Mutating a minibinder against small ribosomal subunit protein bS6

The target is small ribosomal subunit protein bS6 from Alphaproteobacteria: MSNYEHVIISRPDISSTQVEEMVKHLGEKLKPLGGKVVGTEYWGLKNLAYRIKKNRKAHYSMLQIEAPAAAIHEIERQHRINEDILRYMSIRVEEFPEGPSPIMAKREERRRRDESDRR

The starting binder is: GEVTITDLNNGSSVKFKLKNLRKEFRKALKRLEKAGEIKFTDEEFEYLLSRIASSEGADRTMTVRLIDDDRVHTFIIRVRKRR

The predicted pose of the binder on its target:
Amino acid sequence: MSNYEHVIISRPDISSTQVEEMVKHLGEKLKPLGGKVVGTEYWGLKNLAYRIKKNRKAHYSMLQIEAPAAAIHEIERQHRINEDILRYMSIRVEEFPEGPSPIMAKREERRRRDESDRR
Amino acid sequence: GEVTITDLNNGSSVKFKLKNLRKEFRKALKRLEKAGEIKFTDEEFEYLLSRIASSEGADRTMTVRLIDDDRVHTFIIRVRKRR
């Protein structure tokens, strides 16, 4: 059992709701493999510095997963045949950091500012 | 302190000091990208940088699997805080 942070980069022409559903479905696929999603982050639809499979934008998602290595490798294998996933990266870490990633901290600050501006 | 990054697929290795971490890490990744014929996205760079920078004074090892164009590259990042 190890700790992984798994970044998924998805094609831009699906909605953020579809990305959220894909991430939820991935959590369900991990359960029978002995894995568990302990956190998720959606980093947004971002411009890419270079094209990936002819795309100049992509959705970024991150999952924090507790799982055996075999489960992570199986999920990565399934990603290769998923037309919606352009690229992915897995990081085995010794422990998950507390609180949101720096990327999410910036996104959350902007959301609060936007809400404050409504009035 | 010191960071070593090794690409297990081709044996390429880079080493740099924690001083000026962002600049040194950018240079190191460019060398690894060239040697492995892969690229990291800006978000991947920033995320890995944040993990390297967040070490709490203890030595740390991270294993990164990056899948680019159906190729898997495995990198070992070792951070030694005291030097």

All structures and binding outcomes here are computed by a model, and none is measured.

Problem: How does R51K+M62H+L66A compare with the start, the first working design?

Solution: It is a poorer predicted binder and is dropped. Binder Lys51, on helix 2, keeps the salt bridge to target Glu5 but no longer rests against target Pro97. On binder strand 3, position 62 stays marginal, while Ala66 gives up leucine's packing against target Arg87 and Met89. No single mutation can be blamed.

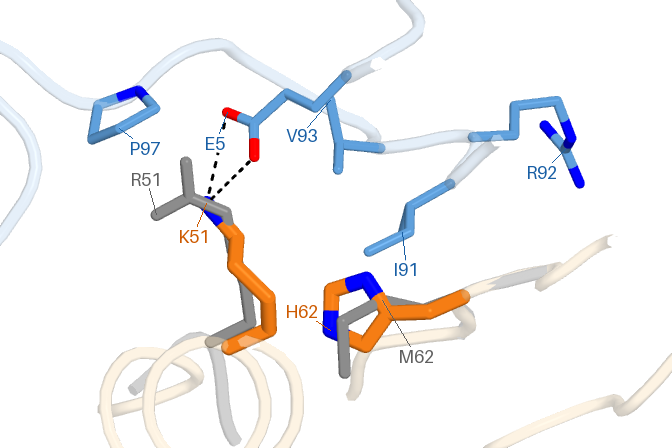
R51K and M62H near target Glu5, Ile91 and Pro97, with old side chains gray, new ones orange and target residues blue. The close-ups each come from a single predicted structure, whose polar contacts are dashed; a bond that most other predictions lack is treated as absent in the text.

Problem: What does K39R+L66A+I67Q do?

Solution: This mutant is superior by the score and becomes the working design. Binder Gln67 keeps strand 3 paired with target Tyr88, adds a hydrogen bond to that residue's backbone and contacts target Arg87. Binder Arg39 preserves its loop's contacts, and binder Ala66 touches target Met89. Glutamine's amide may help, but its effect is not isolated.

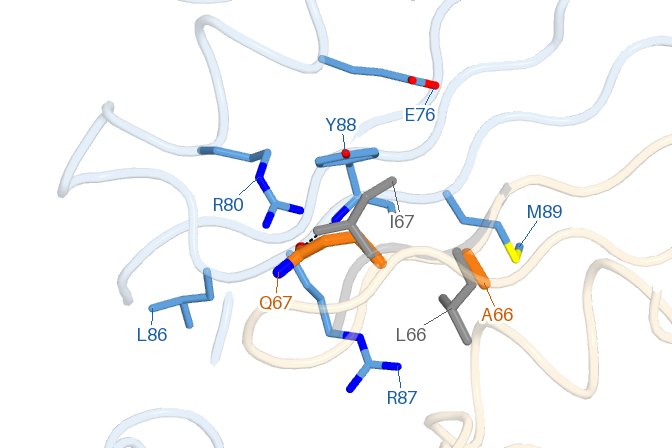
I67Q and L66A beside target Arg87, Tyr88 and Met89.

Problem: How does an aromatic ring fare in Q67F?

Solution: It is inferior by the score, so glutamine stays. Binder Phe67 retains the pairing with target Tyr88, but cannot form a side-chain hydrogen bond and now presses against target Arg80. A neutral amide may suit this polar strand edge better than a bulky ring.

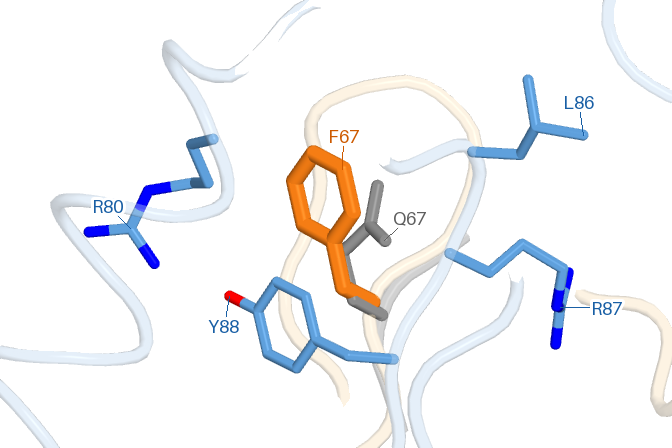
Q67F near target Arg80 and Tyr88.

Problem: What follows from L48V+M62Q+R71W?

Solution: The result is a far poorer predicted binder and is discarded. On binder helix 2, Val48 reaches target Met89 but not Ile91. Binder Gln62 only grazes that isoleucine, where methionine packed, and binder Trp71 on strand 4 finds no lasting contact. Uncovering this hydrophobic surface is a plausible cause, though other contacts also disappear.

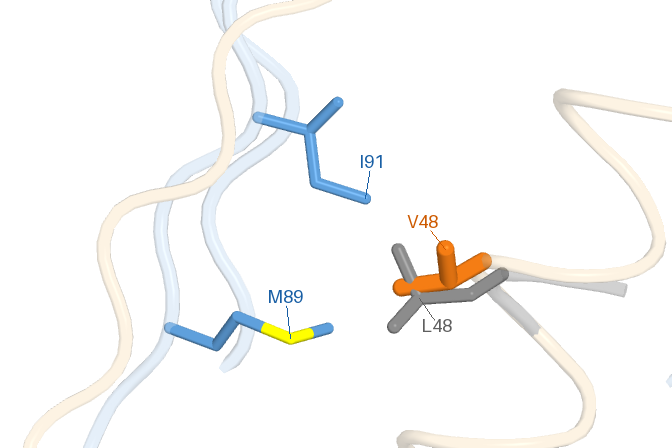
L48V with target Met89 and Ile91.

Problem: What happens when two arginines become lysines in R39K+R51K?

Solution: The pair gives a better predicted binder and is carried forward. Binder Lys39 loses a backbone hydrogen bond to target Tyr50, while binder Lys51 keeps the salt bridge to target Glu5 and leaves target Pro97. These contacts do not explain the gain.

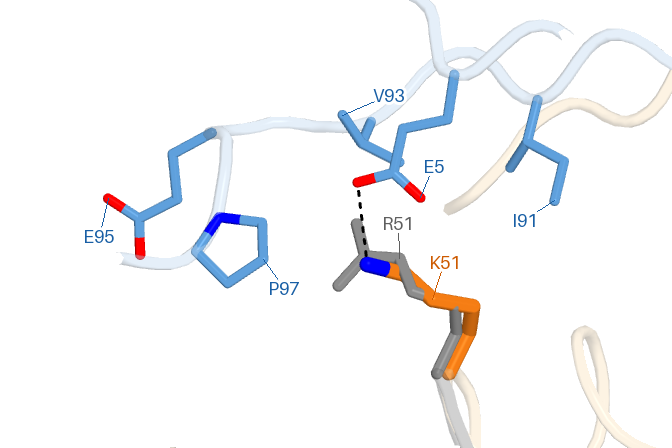
R51K near target Glu5 and Pro97.

Problem: Where does K39N+Y47I+E56S stand?

Solution: It is about level by the score and is not adopted. On binder helix 2, Ile47 loses tyrosine's hydrogen bond to target Glu5 but lies against target Val7, Trp43, Met89 and Ile103, suggesting the hydroxyl is dispensable. Binder Asn39 keeps lysine's contacts, and binder loop position 56 remains off the interface.

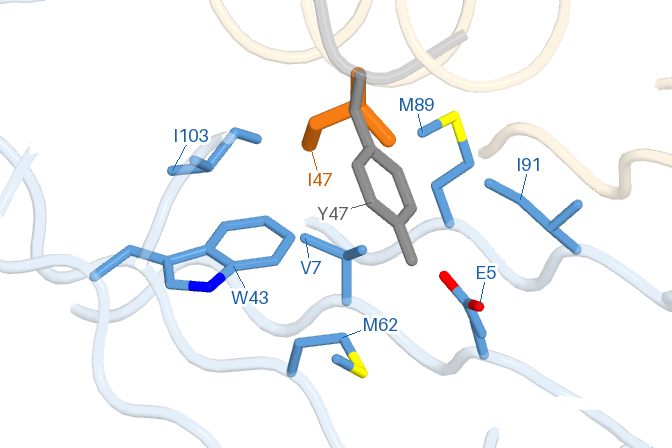
Y47I among target Glu5, Val7, Trp43, Met89 and Ile103.

Problem: What is the effect of E44A on binder helix 2?

Solution: Predicted binding hardly changes, and the working design stands. Binder Ala44 still touches target Met89, but loses contact with target Ile9 and the salt bridge to target Arg87. New backbone hydrogen bonds from binder Lys39 and Phe40 to target Tyr50 may compensate.

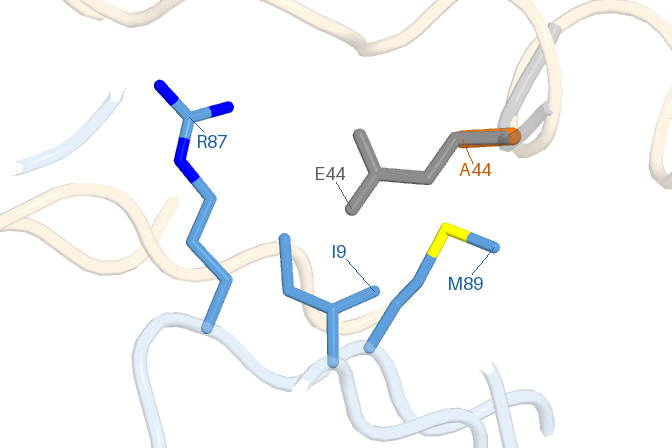
E44A with target Ile9, Arg87 and Met89.

Problem: How does K51A+D68E+D69E compare?

Solution: It is inferior by the score and is set aside. Binder Ala51 cannot form the salt bridge to target Glu5. Binder Glu68 keeps its salt bridge to target Arg87 but loses the packing, and binder Glu69 gives up a faint touch on target Arg80. The missing charge pair is a likely, though unisolated, cause.

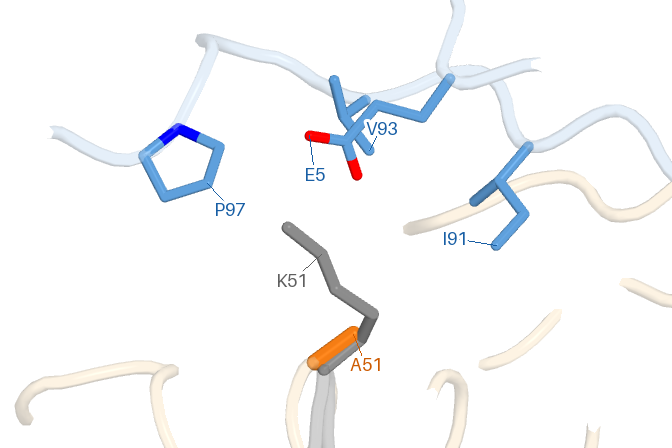
K51A near target Glu5, Ile91 and Val93.

Problem: What does K39R do alone?

Solution: The score is about the same, and lysine stays. Binder Arg39 regains the backbone hydrogen bond to target Tyr50 without evident benefit. This points to R51K as the useful half of R39K+R51K.

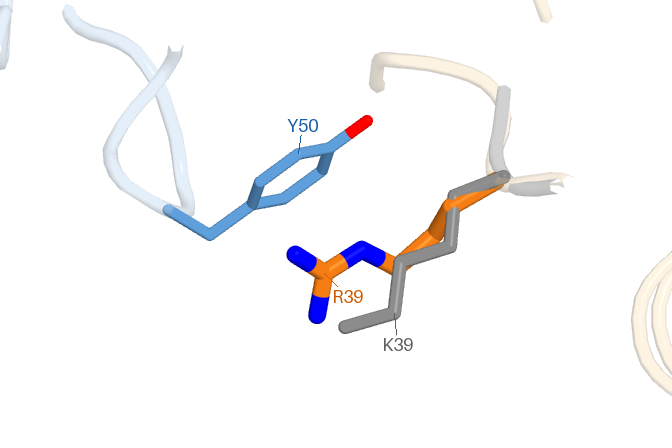
K39R beside target Tyr50.

Problem: What comes of R65T on binder strand 3?

Solution: It is a comparable predicted binder and is not kept. Binder Thr65 loses the salt bridge to target Glu76 and the packing against it and target His73, but still pairs with target Ser90. The backbone seems to matter more here than the side chain.

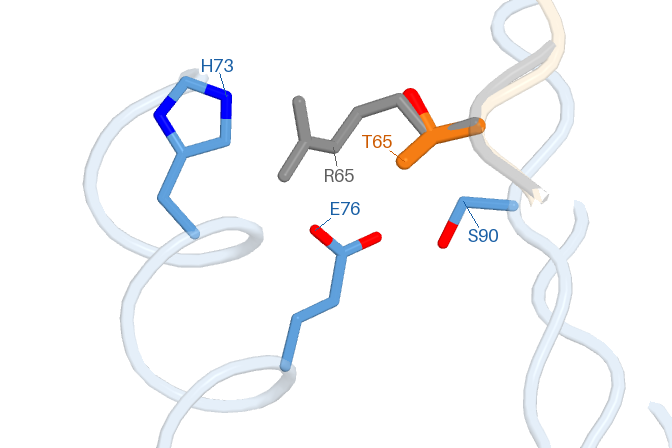
R65T with target His73, Glu76 and Ser90.

Problem: How does Y47L fare?

Solution: Superior by the score, it becomes the working design. Binder Leu47 holds target Trp43 and Ile91 while giving up tyrosine's contacts with target Glu5, Val7 and Ile103. Binder Glu43 now reaches target Trp43 and Ile103, and binder Glu46 also meets the latter. The smaller hydrophobic side chain may let the helix settle more snugly.

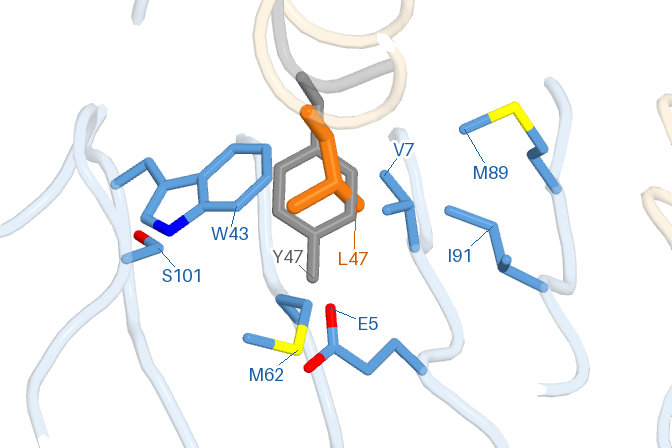
Y47L among target Glu5, Trp43 and Ile91.

Problem: What does K39R+T63I bring?

Solution: Predicted binding is essentially unchanged, so neither mutation is kept. Binder Ile63 maintains the strand pairing with target Arg92 and adds packing against it, while binder Arg39 again bonds to target Tyr50. Target Arg80, meanwhile, loses a hydrogen bond from binder Asp70 and lies near the like charge of binder Arg65.

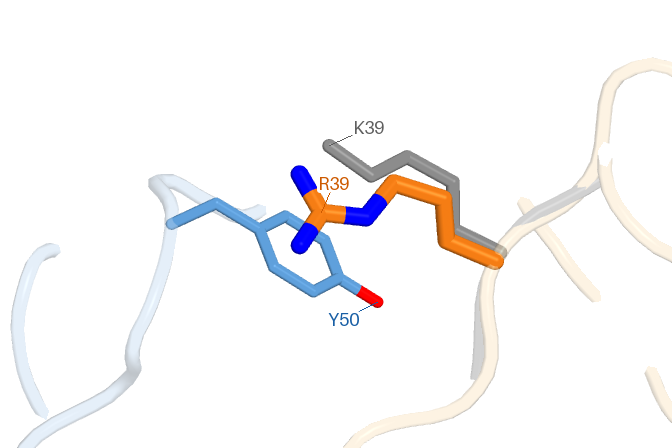
K39R next to target Tyr50.

Problem: And T63I by itself?

Solution: It roughly ties with the working design, which stays. Binder Ile63 again leans on target Arg92, and binder Asp70 again loses its bond to target Arg80. The changes may cancel, or both may matter little.

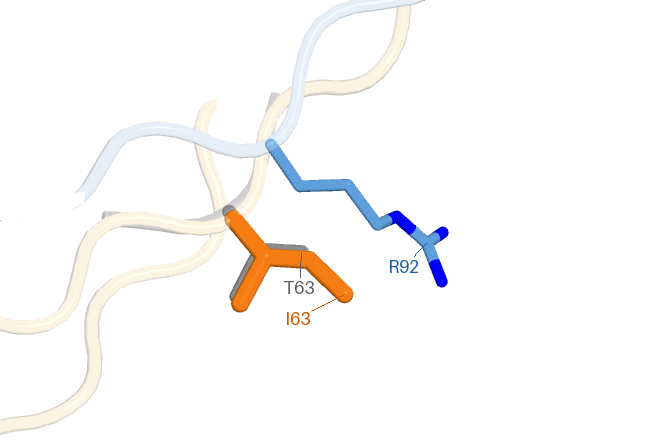
T63I beside target Arg92.

Problem: What about T63I+H73Y?

Solution: This too is level by the score and is passed over. Binder Ile63 behaves as before, and position 73 on binder strand 4 makes no stable target contact with either side chain. Binder Gln67 loses its extra hydrogen bond to target Tyr88, so that bond alone may not explain glutamine's value.

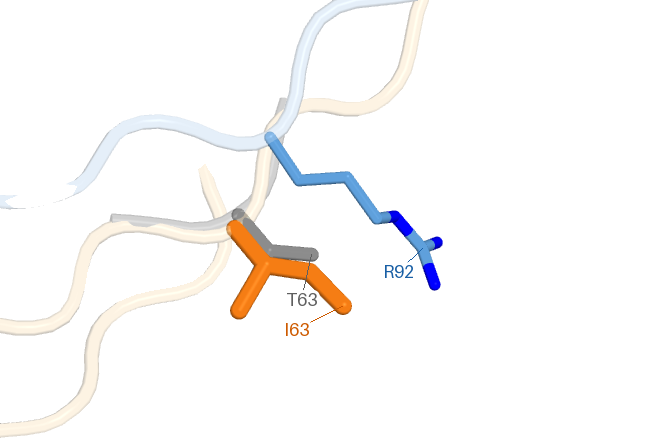
T63I with target Arg92.

Problem: How does K39V+L48F turn out?

Solution: It is a poorer predicted binder and is rejected. Binder Val39 makes backbone bonds to target Tyr50 and Arg87, but binder Phe48 merely brushes target Ile91, where leucine covered both it and target Met89. Since binder position 39 tolerates other changes, a poorly fitting ring is the likelier cause.

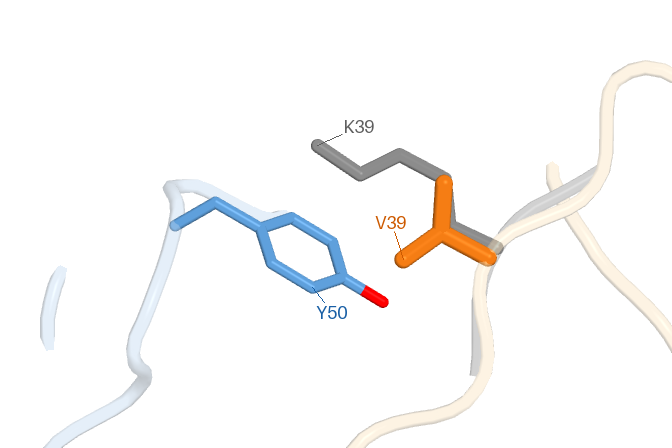
K39V beside target Tyr50.

Problem: What results from K39N+Q67R?

Solution: The mutant is inferior by the score and is not retained. Binder Asn39 preserves the loop contacts. Binder Arg67 still pairs with target Tyr88, but loses glutamine's extra hydrogen bond and brings positive charge near target Lys53 and Arg80. Repulsion probably contributes.

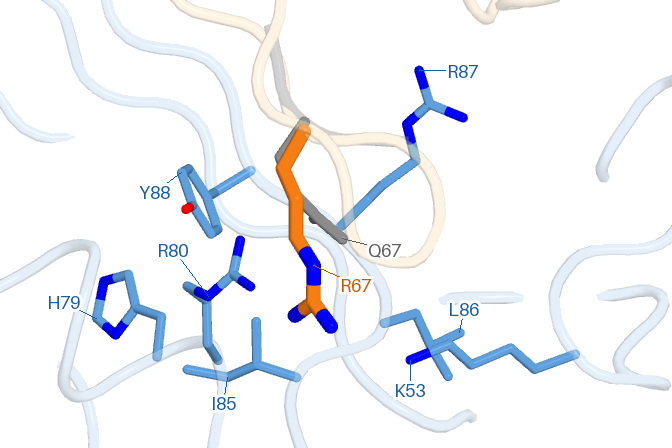
Q67R near target Lys53, Arg80 and Tyr88.

Problem: Where does L47P+A66L land?

Solution: A poorer predicted binder results, leaving the working design in place. Binder Leu66 restores packing against target Arg87 and Met89, but binder Pro47 keeps only target Trp43, and binder Glu43 loses its hydrogen bond to target Tyr60. Proline lacks a backbone amide hydrogen and may distort the helix.

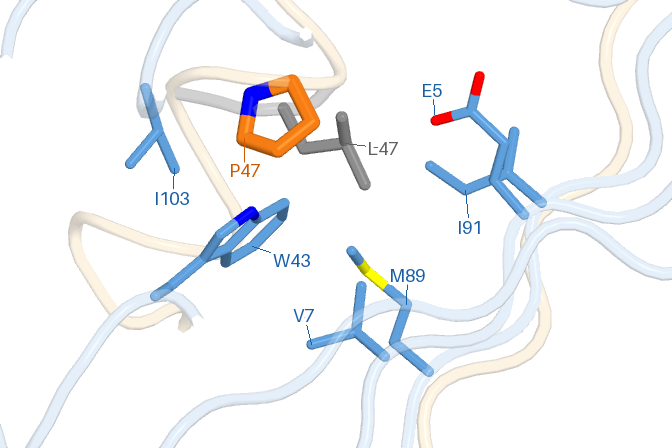
L47P near target Trp43 and Ile91.

Problem: What is the outcome of E43D+V64N?

Solution: It is far inferior by the score and is discarded. Binder Asp43 gains a salt bridge to target Lys46 but loses the hydrogen bond to target Tyr60 and contact with target Ile103. Binder Asn64 keeps target Met89 but loses target Ile91. Placing a polar amide on this hydrophobic patch is probably costly, although either mutation could be responsible.

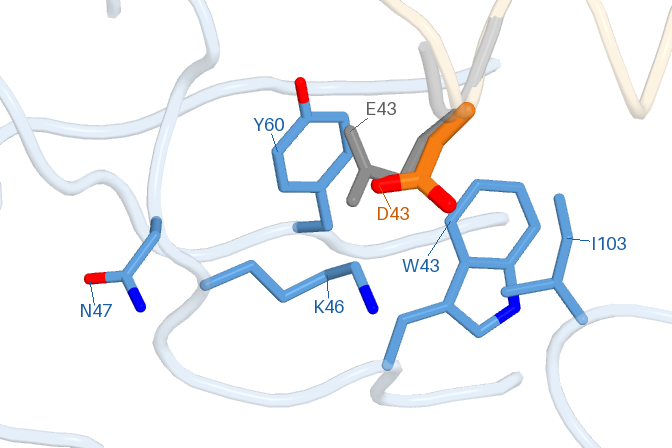
E43D among target Trp43, Lys46, Tyr60 and Ile103.

The best design overall carries Y47L+R51K+L66A+I67Q and is a far better predicted binder than the start, with a confidently modelled interface: GEVTITDLNNGSSVKFKLKNLRKEFRKALKRLEKAGEIKFTDEEFELLLSKIASSEGADRTMTVRAQDDDRVHTFIIRVRKRR

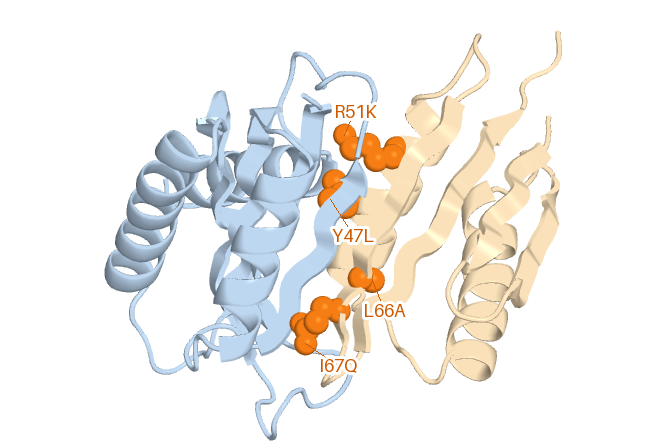
The final complex, with the target pale blue, the binder pale orange and side chains that differ from the start as orange spheres.

The predictions favor a binder that covers target Trp43, Met89 and Ile91 with well-sized aliphatic side chains, here binder Leu47, Leu48 and Val64. Alongside them, binder positions 63, 65 and 67 pair through their backbones with target Arg92, Ser90 and Tyr88. The first two tolerate the side-chain changes tried, while the third does best with neutral, polar glutamine. Lysine is favored at binder position 51, opposite target Glu5, and binder Thr41 and Glu43 supply hydrogen bonds to target Tyr60.

Not every modelled salt bridge is needed, since those of binder Glu44 and Arg65 can each go with little effect. Though mostly from combined mutations, the predictions argue against a binder with proline at 47, a smaller or aromatic residue at 48, alanine at 51, a polar residue at 64, or a bulky ring or positive charge at 67.